Scientist: What is the target?

Colleague: Peptide deformylase from Actinomycetota, the enzyme that removes the formyl group from newly made proteins. The site combines loops, strands and helices, with hydrophobic side chains set among acidic ones.

Scientist: The target sequence is MALKIRTFGDPVLREKSHRIEKIDSDVKELIREMSETLEESPGRIGLAAPQVGILKRLFIYDLGYGLRCLINPDIVCGEGEELSEEGCLSFPGVYVAVPRFEKVRIRCLTQRGQDIVIEAEGFGARILQHEYDHLEGILIVDRCDSEEKKRALKEYQELDIQRTFECG

The starting minibinder, with 73 residues, is GEREAFLRALDEALEREVGRFPGSIKTEENAREFMFYFNRRFGAENPRFREEVERNRDGYARRALELARARRQ

In silico complex, binder last:
């Protein structure tokens, strides 16, 4: 069953997610539900648990190699800097310029409990850093400059008001 | 013809979307990852775009890389 995507203004998006101590049946079910939710989200290739209201340190993504789930991820190191636009399921209709590491190394557990290291660069590295930030309660508007943030929040506010009137 | 207009529309959509990420598309692998994203963004509403990109994945990845390089210059 697909889960509800939480959008900007929901306090859950600002909370730090908790480490997963045991990969039990509840965690496995969450991964399954998040996978269904992502599949039903056109134009999105990653999803973090806080975006569906669950404060656990996991996210999923698919860069064309099949779905991956990273549990208790830690960014071990990053190199370079690259500025590009990002959008977010929790900020529908808004894009902001966000600086990210060009390359990252991430240590995590797989959903089977294996301890692995993932290295990514460019577009893939951007996606992984975006999803990691959600586990810290960090949103894309926290990583852009103050003028970009003002513009983005104003645009979001106008889009959100419009959606509210159309629904209701 | 109609196919030429379709291919122009696809190329225009690709160019616009690449323009959001030109710095993130530096290698063919980056471009293939971007093209997977592109298909997810546009494929549900534009199944002909998805079918065409899938028919020539390497070609569209190279095109995205070319467009990203041009955008950075």
């Amino acid at each position: 069953m697909a889960l509800k995507i939480r959008t900007f203004g929901d306090p859950v998006l600002r909370e730090k997610s908790h480490r997963i101590e045991k990969i039990d049946s509840d965690v496995k079910e969450l991964i399954r539900e998040m996978s269904e939710t992502l599949e039903e989200s056109p134009g999105r290739i990653g999803l973090a648990a806080p975006q569906v209201g669950i404060l656990k340190r996991l996210f999923i993504y698919d860069l064309g190699y099949g779905l991956r789930c990273l549990i208790n991820p830690d960014i071990v190191c990053g190199e370079g800097e690259e500025l590009s636009e990002e959008g977010c399921l929790s900020f529908p209709g808004v894009y902001v310029a966000v600086p990210r590491f060009e390359k990252v190394r991430i240590r995590c557990l797989t959903q089977r409990g294996q301890d692995i290291v993932i290295e990514a660069e460019g577009f893939g590295a951007r996606i992984l850093q975006h999803e990691y930030d959600h586990l810290e309660g960090i949103l894309i508007v926290d990583r852009c400059d103050s003028e970009e943030k003002k513009r983005a929040l104003k645009e979001y506010q106008e889009l959100d008001i419009q959606r509210t009137f159309e629904c209701g | 013809g109609e196919r030429e207009a379709f291919l122009r529309a696809l190329d225009e959509a690709l160019e616009r979307e690449v323009g959001r990420f030109p710095g993130s598309i530096k290698t063919e692998e980056n471009a293939r990852e971007f093209m997977f994203y592109f298909n997810r963004r546009f494929g549900a509403e534009n199944p002909r775009f998805r079918e065409e990109v899938e028919r020539n994945r390497d070609g569209y990845a190279r095109r995205a890389l070319e467009l990203a390089r041009a955008r950075r210059q």

Colleague: That design is our first template, the best so far, against which a mutant is compared. All structures and binding outcomes here are computed, not measured.

Scientist: What about Phe21→Tyr + Ser24→Gly + Phe34→Tyr in the binder? All three original residues rest against target Phe123, and Ser24 also hydrogen-bonds to target Glu82 and Arg126.

Colleague: It is a much poorer predicted binder, with no reliable placement on the target. Glycine lacks serine's hydroxyl, and the tyrosines may bring polar groups into a hydrophobic patch.

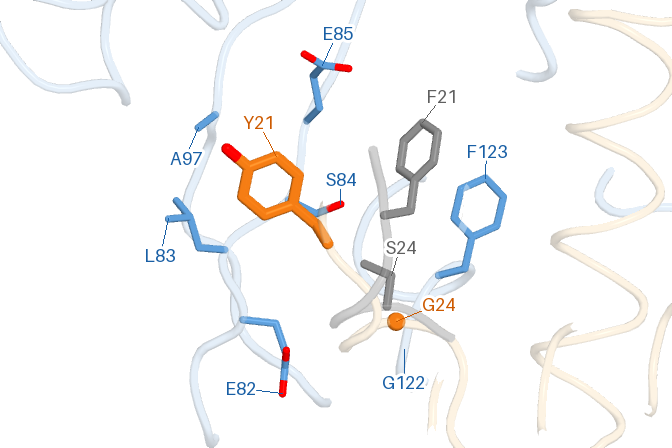
Ser24→Gly and Phe21→Tyr near target Glu82 and Phe123, with old side chains gray, new ones orange and target residues blue. Throughout, dashed lines are the polar contacts of just the one model drawn; only those that persist from model to model count as bonds in the text.

Scientist: And Lys26→Arg + Glu33→Gly + Arg40→Asn? Lys26 forms a salt bridge with target Glu102, Glu33 contacts target Leu63, Tyr65 and Gly124, and Arg40 hydrogen-bonds to the target backbone at Leu38, Ser41, Gly43 and Arg44.

Colleague: That is computed to be unfavorable. Arg26 keeps the bridge, but Gly33 only grazes the target, and Asn40 bonds just to the target's Gly43 and Arg44. Binder Phe34 also leaves target Phe123. The shorter residues probably lack the necessary reach.

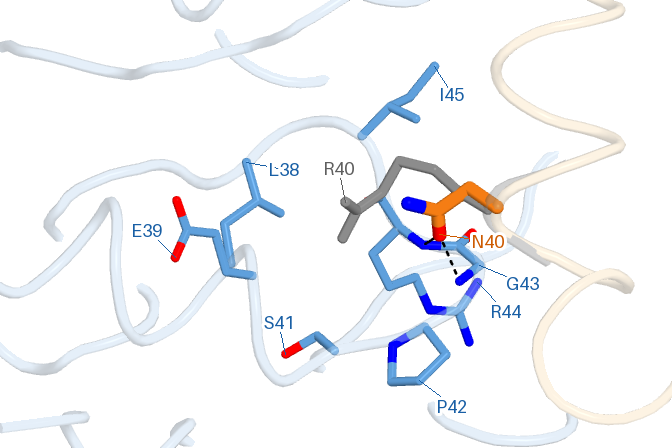
Arg40→Asn beside target residues Leu38 to Ile45.

Scientist: Take Arg20→Gln + Glu29→Leu + Glu33→Trp. Arg20 pairs with target Glu85, and both glutamates hydrogen-bond to target Tyr65.

Colleague: The set is computed to be strongly unfavorable, and its position is uncertain. Glutamine cannot form the salt bridge, and tryptophan may be too bulky here.

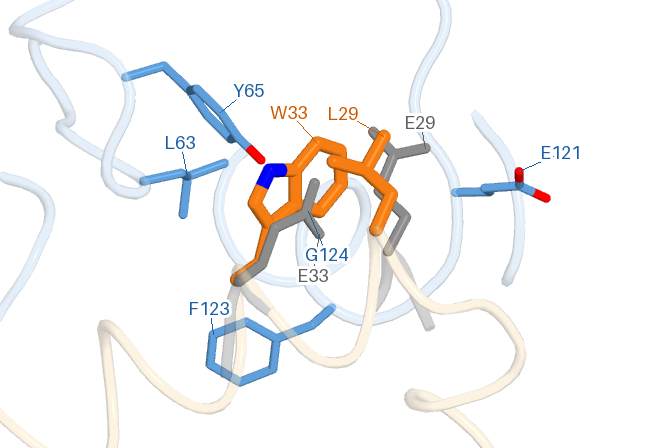
Glu33→Trp and Glu29→Leu near target Leu63 and Tyr65.

Scientist: How does Gly23→Ala + Gly43→Leu + Arg57→Leu fare? Gly23 brushes target Glu82 and Ser84, while the other two make no lasting contact.

Colleague: It is a far poorer predicted binder, without a dependable model of the complex. The contacts don't explain why.

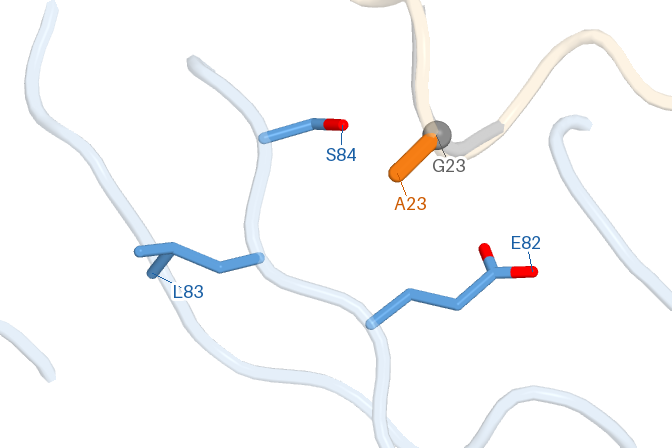
Gly23→Ala beside target Glu82, Leu83 and Ser84.

Scientist: What of Glu33→Arg + Phe34→Tyr + Arg41→Pro? Glu33 bonds to target Tyr65 and Gly124, Phe34 meets target Phe123, and Arg41 touches target Gly43 and Tyr95.

Colleague: These are computed to be very unfavorable, leaving the binding mode unresolved. Proline may disrupt the binder's second helix, and arginine cannot accept hydrogen bonds as glutamate does.

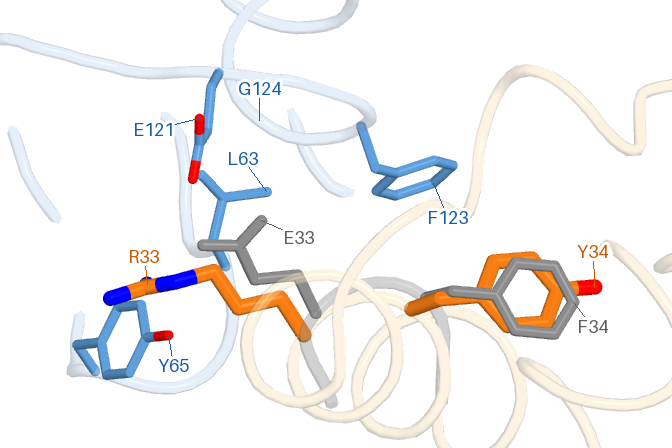
Glu33→Arg and Phe34→Tyr overlaid on the template's pose, near target Tyr65 and Phe123.

Scientist: Consider Ser24→Ala + Glu29→Tyr + Phe34→Val. Ser24 bonds to target Glu82 and Arg126, Glu29 bonds to target Tyr65, and Phe34 leans on target Phe123.

Colleague: This mutant is a poorer predicted binder. Ala24 and Val34 still touch Phe123, but the bonds to Glu82 and Arg126 vanish. Tyr29 lies against Tyr65, which loses its contacts with binder Glu33. The added packing apparently cannot replace those hydrogen bonds.

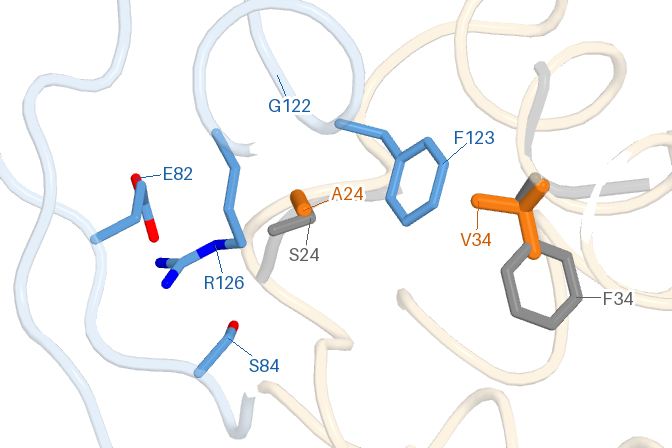
Ser24→Ala and Phe34→Val near target Glu82, Phe123 and Arg126.

Scientist: And Phe34→Tyr + Tyr37→His + Arg40→Gln? Both original rings contact target Phe123, while Tyr37 and Arg40 lie against target Ile45.

Colleague: A much poorer predicted binder results, with no trustworthy pose. Histidine likely covers that hydrophobic surface less well. Phe34→Tyr recurs in sharply poorer mutants, though never alone.

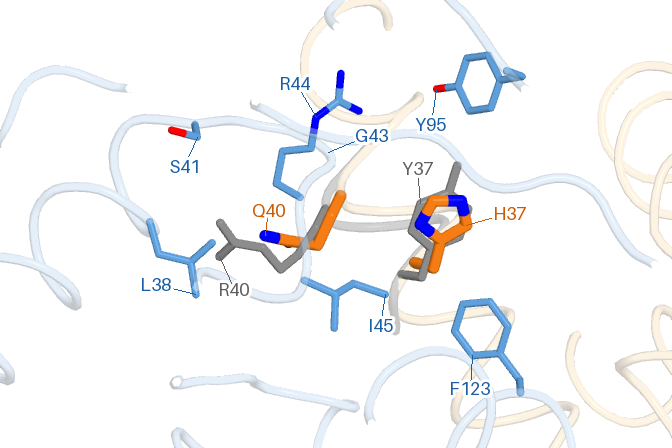
Arg40→Gln and Tyr37→His near target Ile45 and Phe123.

Scientist: What happens with Glu33→Gln + Phe34→Arg + Arg40→Pro? The originals engage the target's Tyr65, Phe123 and loop backbone around Gly43, respectively.

Colleague: The combination is computed to be highly unfavorable, and no clear placement emerges. Charge beside Phe123 and proline within a helix are both plausible causes.

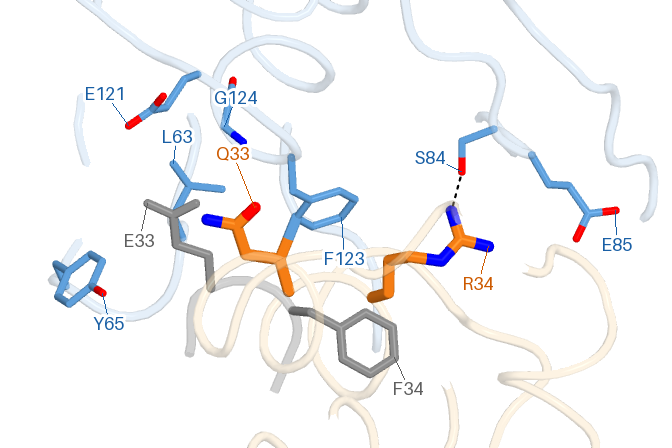
Glu33→Gln and Phe34→Arg near target Tyr65 and Phe123.

Scientist: How about Arg20→Thr + Phe36→Leu + Arg40→Glu? Arg20 bridges to target Glu85, Phe36 nestles against target Ile45, Asp62, Leu63 and Gly64, and Arg40 bonds to target backbone.

Colleague: It is a far poorer predicted binder, of uncertain orientation. Removing both positive charges probably suits this acidic site badly, and glutamate cannot donate side-chain hydrogen bonds to backbone carbonyls.

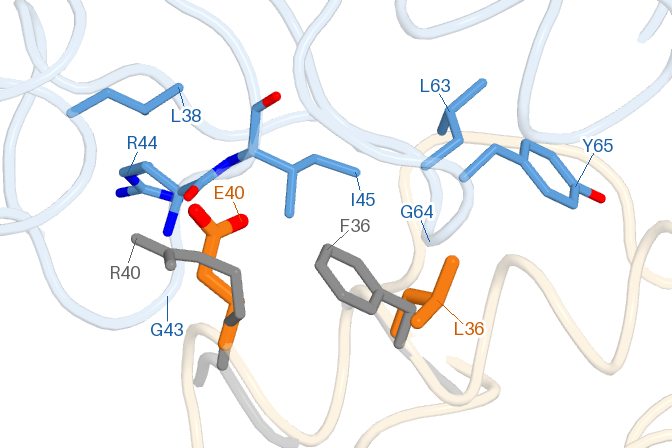
Arg40→Glu and Phe36→Leu overlaid on the template's pose, near target Arg44, Ile45 and Leu63.

Scientist: Take Phe21→Leu + Pro22→Lys + Gly23→His. Phe21 contacts target Phe123, Pro22 skims target Ser84, and Gly23 skims target Glu82 and Ser84.

Colleague: This is a better predicted binder and becomes the template. Leu21 keeps the Phe123 contact, Lys22 still only skims Ser84, and His23 settles against Glu82. Elsewhere, binder Glu33 gains contact with Phe123 as Phe34 loses it, and binder Arg41 packs against target Tyr95. Replacing proline and glycine may also steady the first helix, but no single mutation can be credited.

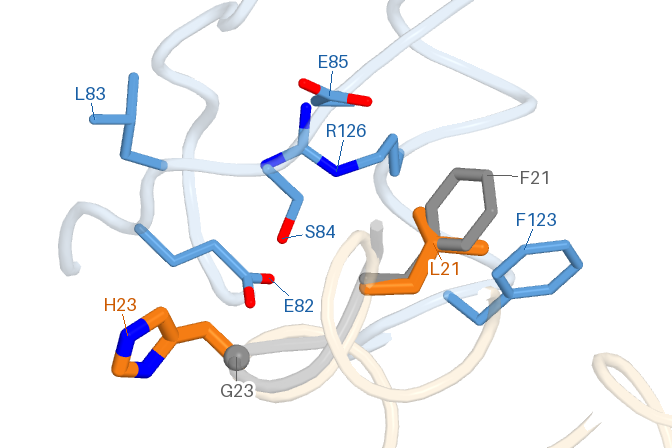
Phe21→Leu and Gly23→His near target Glu82 and Phe123.

Scientist: On that template, what about His23→Ala + Asn30→Ser + Phe36→Leu? His23 touches target Glu82, Asn30 contacts target Glu121 and Gly122, and Phe36 sits between target Ile45 and Leu63.

Colleague: They are computed to be strongly unfavorable, with no convincing pose. Each side chain shrinks, so lost packing is a possible reason.

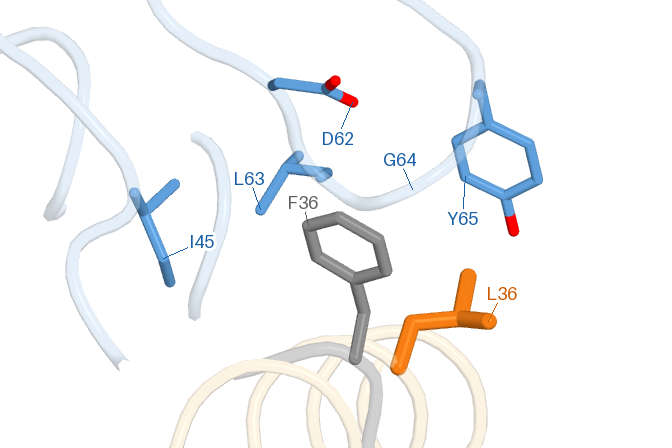
Phe36→Leu among target Ile45, Asp62, Leu63 and Gly64.

Scientist: And Arg20→Lys + Asn30→His + Phe36→Leu? Arg20 pairs with target Glu85, Asn30 bonds to the backbone of target Glu121, and Phe36 covers target Ile45 and Leu63.

Colleague: That is a much poorer predicted binder, again without a reliable placement. Every mutant carrying Leu36 fares this way, suggesting that the spot needs a broad ring, although the mutation is never isolated.

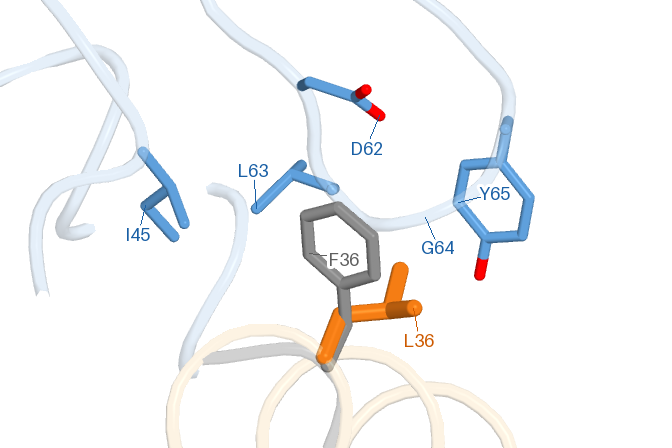
Phe36→Leu overlaid on the template's pose, near target Ile45 and Leu63.

Scientist: What of Thr27→Ser + Asn30→Ser? Thr27, in a binder loop, hardly reaches target Glu121, while Asn30 bonds to that residue's backbone.

Colleague: The pair is computed to be favorable and is carried forward. Ser27 hydrogen-bonds to Glu121, whereas Ser30 makes only light contact. Binder Phe34 regains target Phe123, Glu33 loses it, and Glu29 comes close to the like-charged Glu121. Smaller side chains may let this turn fit better. Ser30 is evidently tolerated here, despite appearing in an earlier, poorer mutant.

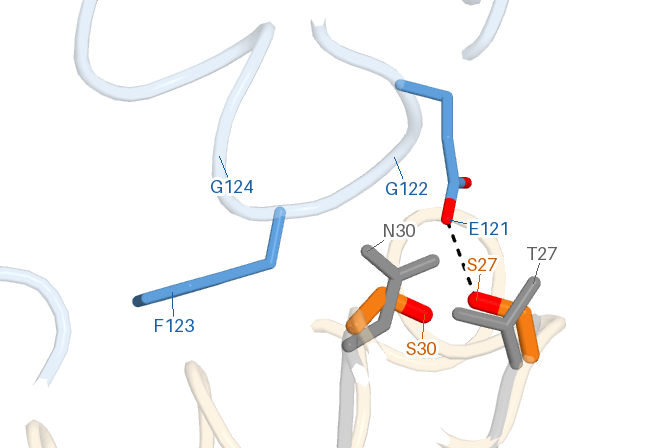
Asn30→Ser and Thr27→Ser beside target Glu121, Gly122 and Phe123.

Scientist: How does His23→Asn + Glu33→Trp + Arg40→Ile fare? His23 now just grazes target Glu82 to Ser84, Glu33 bonds to target Tyr65 and Gly124, and Arg40 bonds to target backbone.

Colleague: It is a far poorer predicted binder, and the complex is ill defined. Large hydrophobic side chains at 33 and 40 probably leave the target's polar groups without partners.

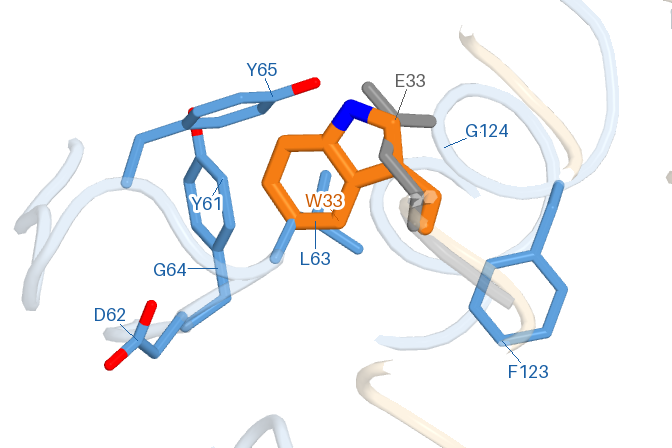
Glu33→Trp overlaid on the template's pose, near target Leu63, Tyr65 and Gly124.

Scientist: Consider Arg20→Lys + Glu29→Asp + Phe36→Tyr. Arg20 bridges to target Glu85, Glu29 lies near target Glu121, and Phe36 contacts target Ile45 and Asp62 to Gly64.

Colleague: Predicted binding is about unchanged, so the template stays. Lys20 still touches Glu85 but loses the salt bridge, and Asp29 makes little contact. Tyr36 preserves the ring's packing and adds a hydrogen bond to Asp62, while binder Tyr37 loses Ile45. Gains and losses may cancel.

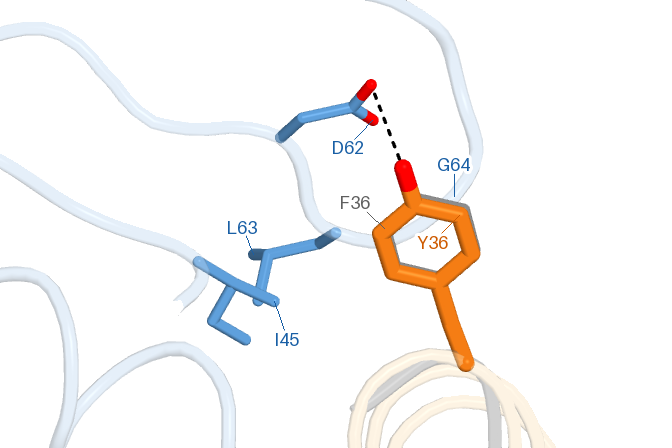
Phe36→Tyr among target Ile45, Asp62, Leu63 and Gly64.

Scientist: And Phe38→Leu + Gly43→Ala + Ala61→Ser? None of these binder residues touches the target consistently.

Colleague: The mutant is a better predicted binder and replaces the template. The new residues also stay off the interface, yet binder Ser30 now hydrogen-bonds to target Glu121 and the Phe123 backbone, while binder Arg41 loses its bond to target Tyr95. The effect seems indirect, perhaps through helix stability or internal packing.

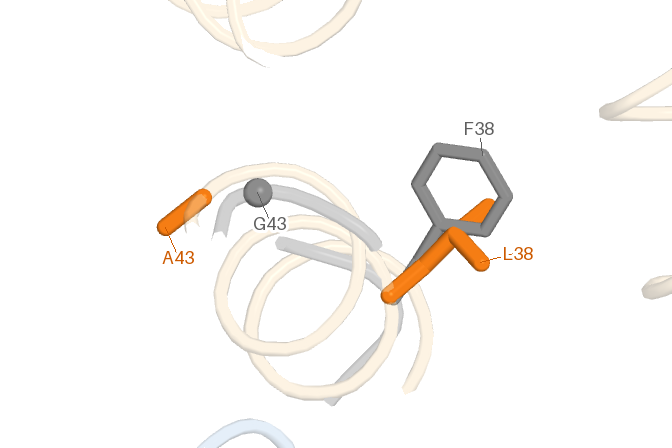
Phe38→Leu and Gly43→Ala in the binder, with no target residue close enough to be drawn.

Scientist: Which design is best overall?

Colleague: That one, a far better predicted binder than the start, with a confidently modelled interface. It carries Phe21→Leu + Pro22→Lys + Gly23→His + Thr27→Ser + Asn30→Ser + Phe38→Leu + Gly43→Ala + Ala61→Ser.

Its sequence is GEREAFLRALDEALEREVGRLKHSIKSEESAREFMFYLNRRFAAENPRFREEVERNRDGYSRRALELARARRQ

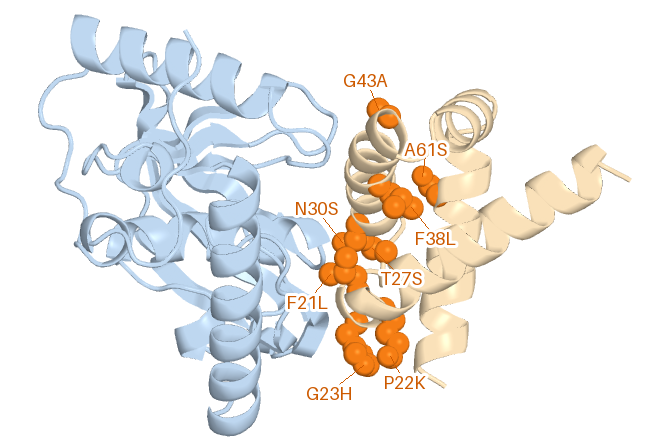
The whole final complex, with the target pale blue, the binder pale orange and side chains that differ from the start as orange spheres.

Scientist: So what does this target want from a binder?

Colleague: The predictions favor hydrophobic cover for the target's Phe123, supplied by binder Leu21, Phe34 and Tyr37, and an aromatic ring at binder position 36 between target Ile45 and Leu63. Around that core, they favor small hydroxyl side chains: Ser24 for target Glu82 and Arg126, and Ser27 and Ser30 for target Glu121. Positive charges at binder positions 20 and 26 face target Glu85 and Glu102. Binder Glu33 bonds to target Tyr65 and Gly124, and Arg40 to the backbone of the target's Gly43 loop.

They disfavor mutants that remove the hydroxyl at 24, replace Glu33 or Arg40, put leucine at 36, add polarity at 34 or place proline in the second helix. Because the mutations come in groups, each of these single-position preferences remains an inference.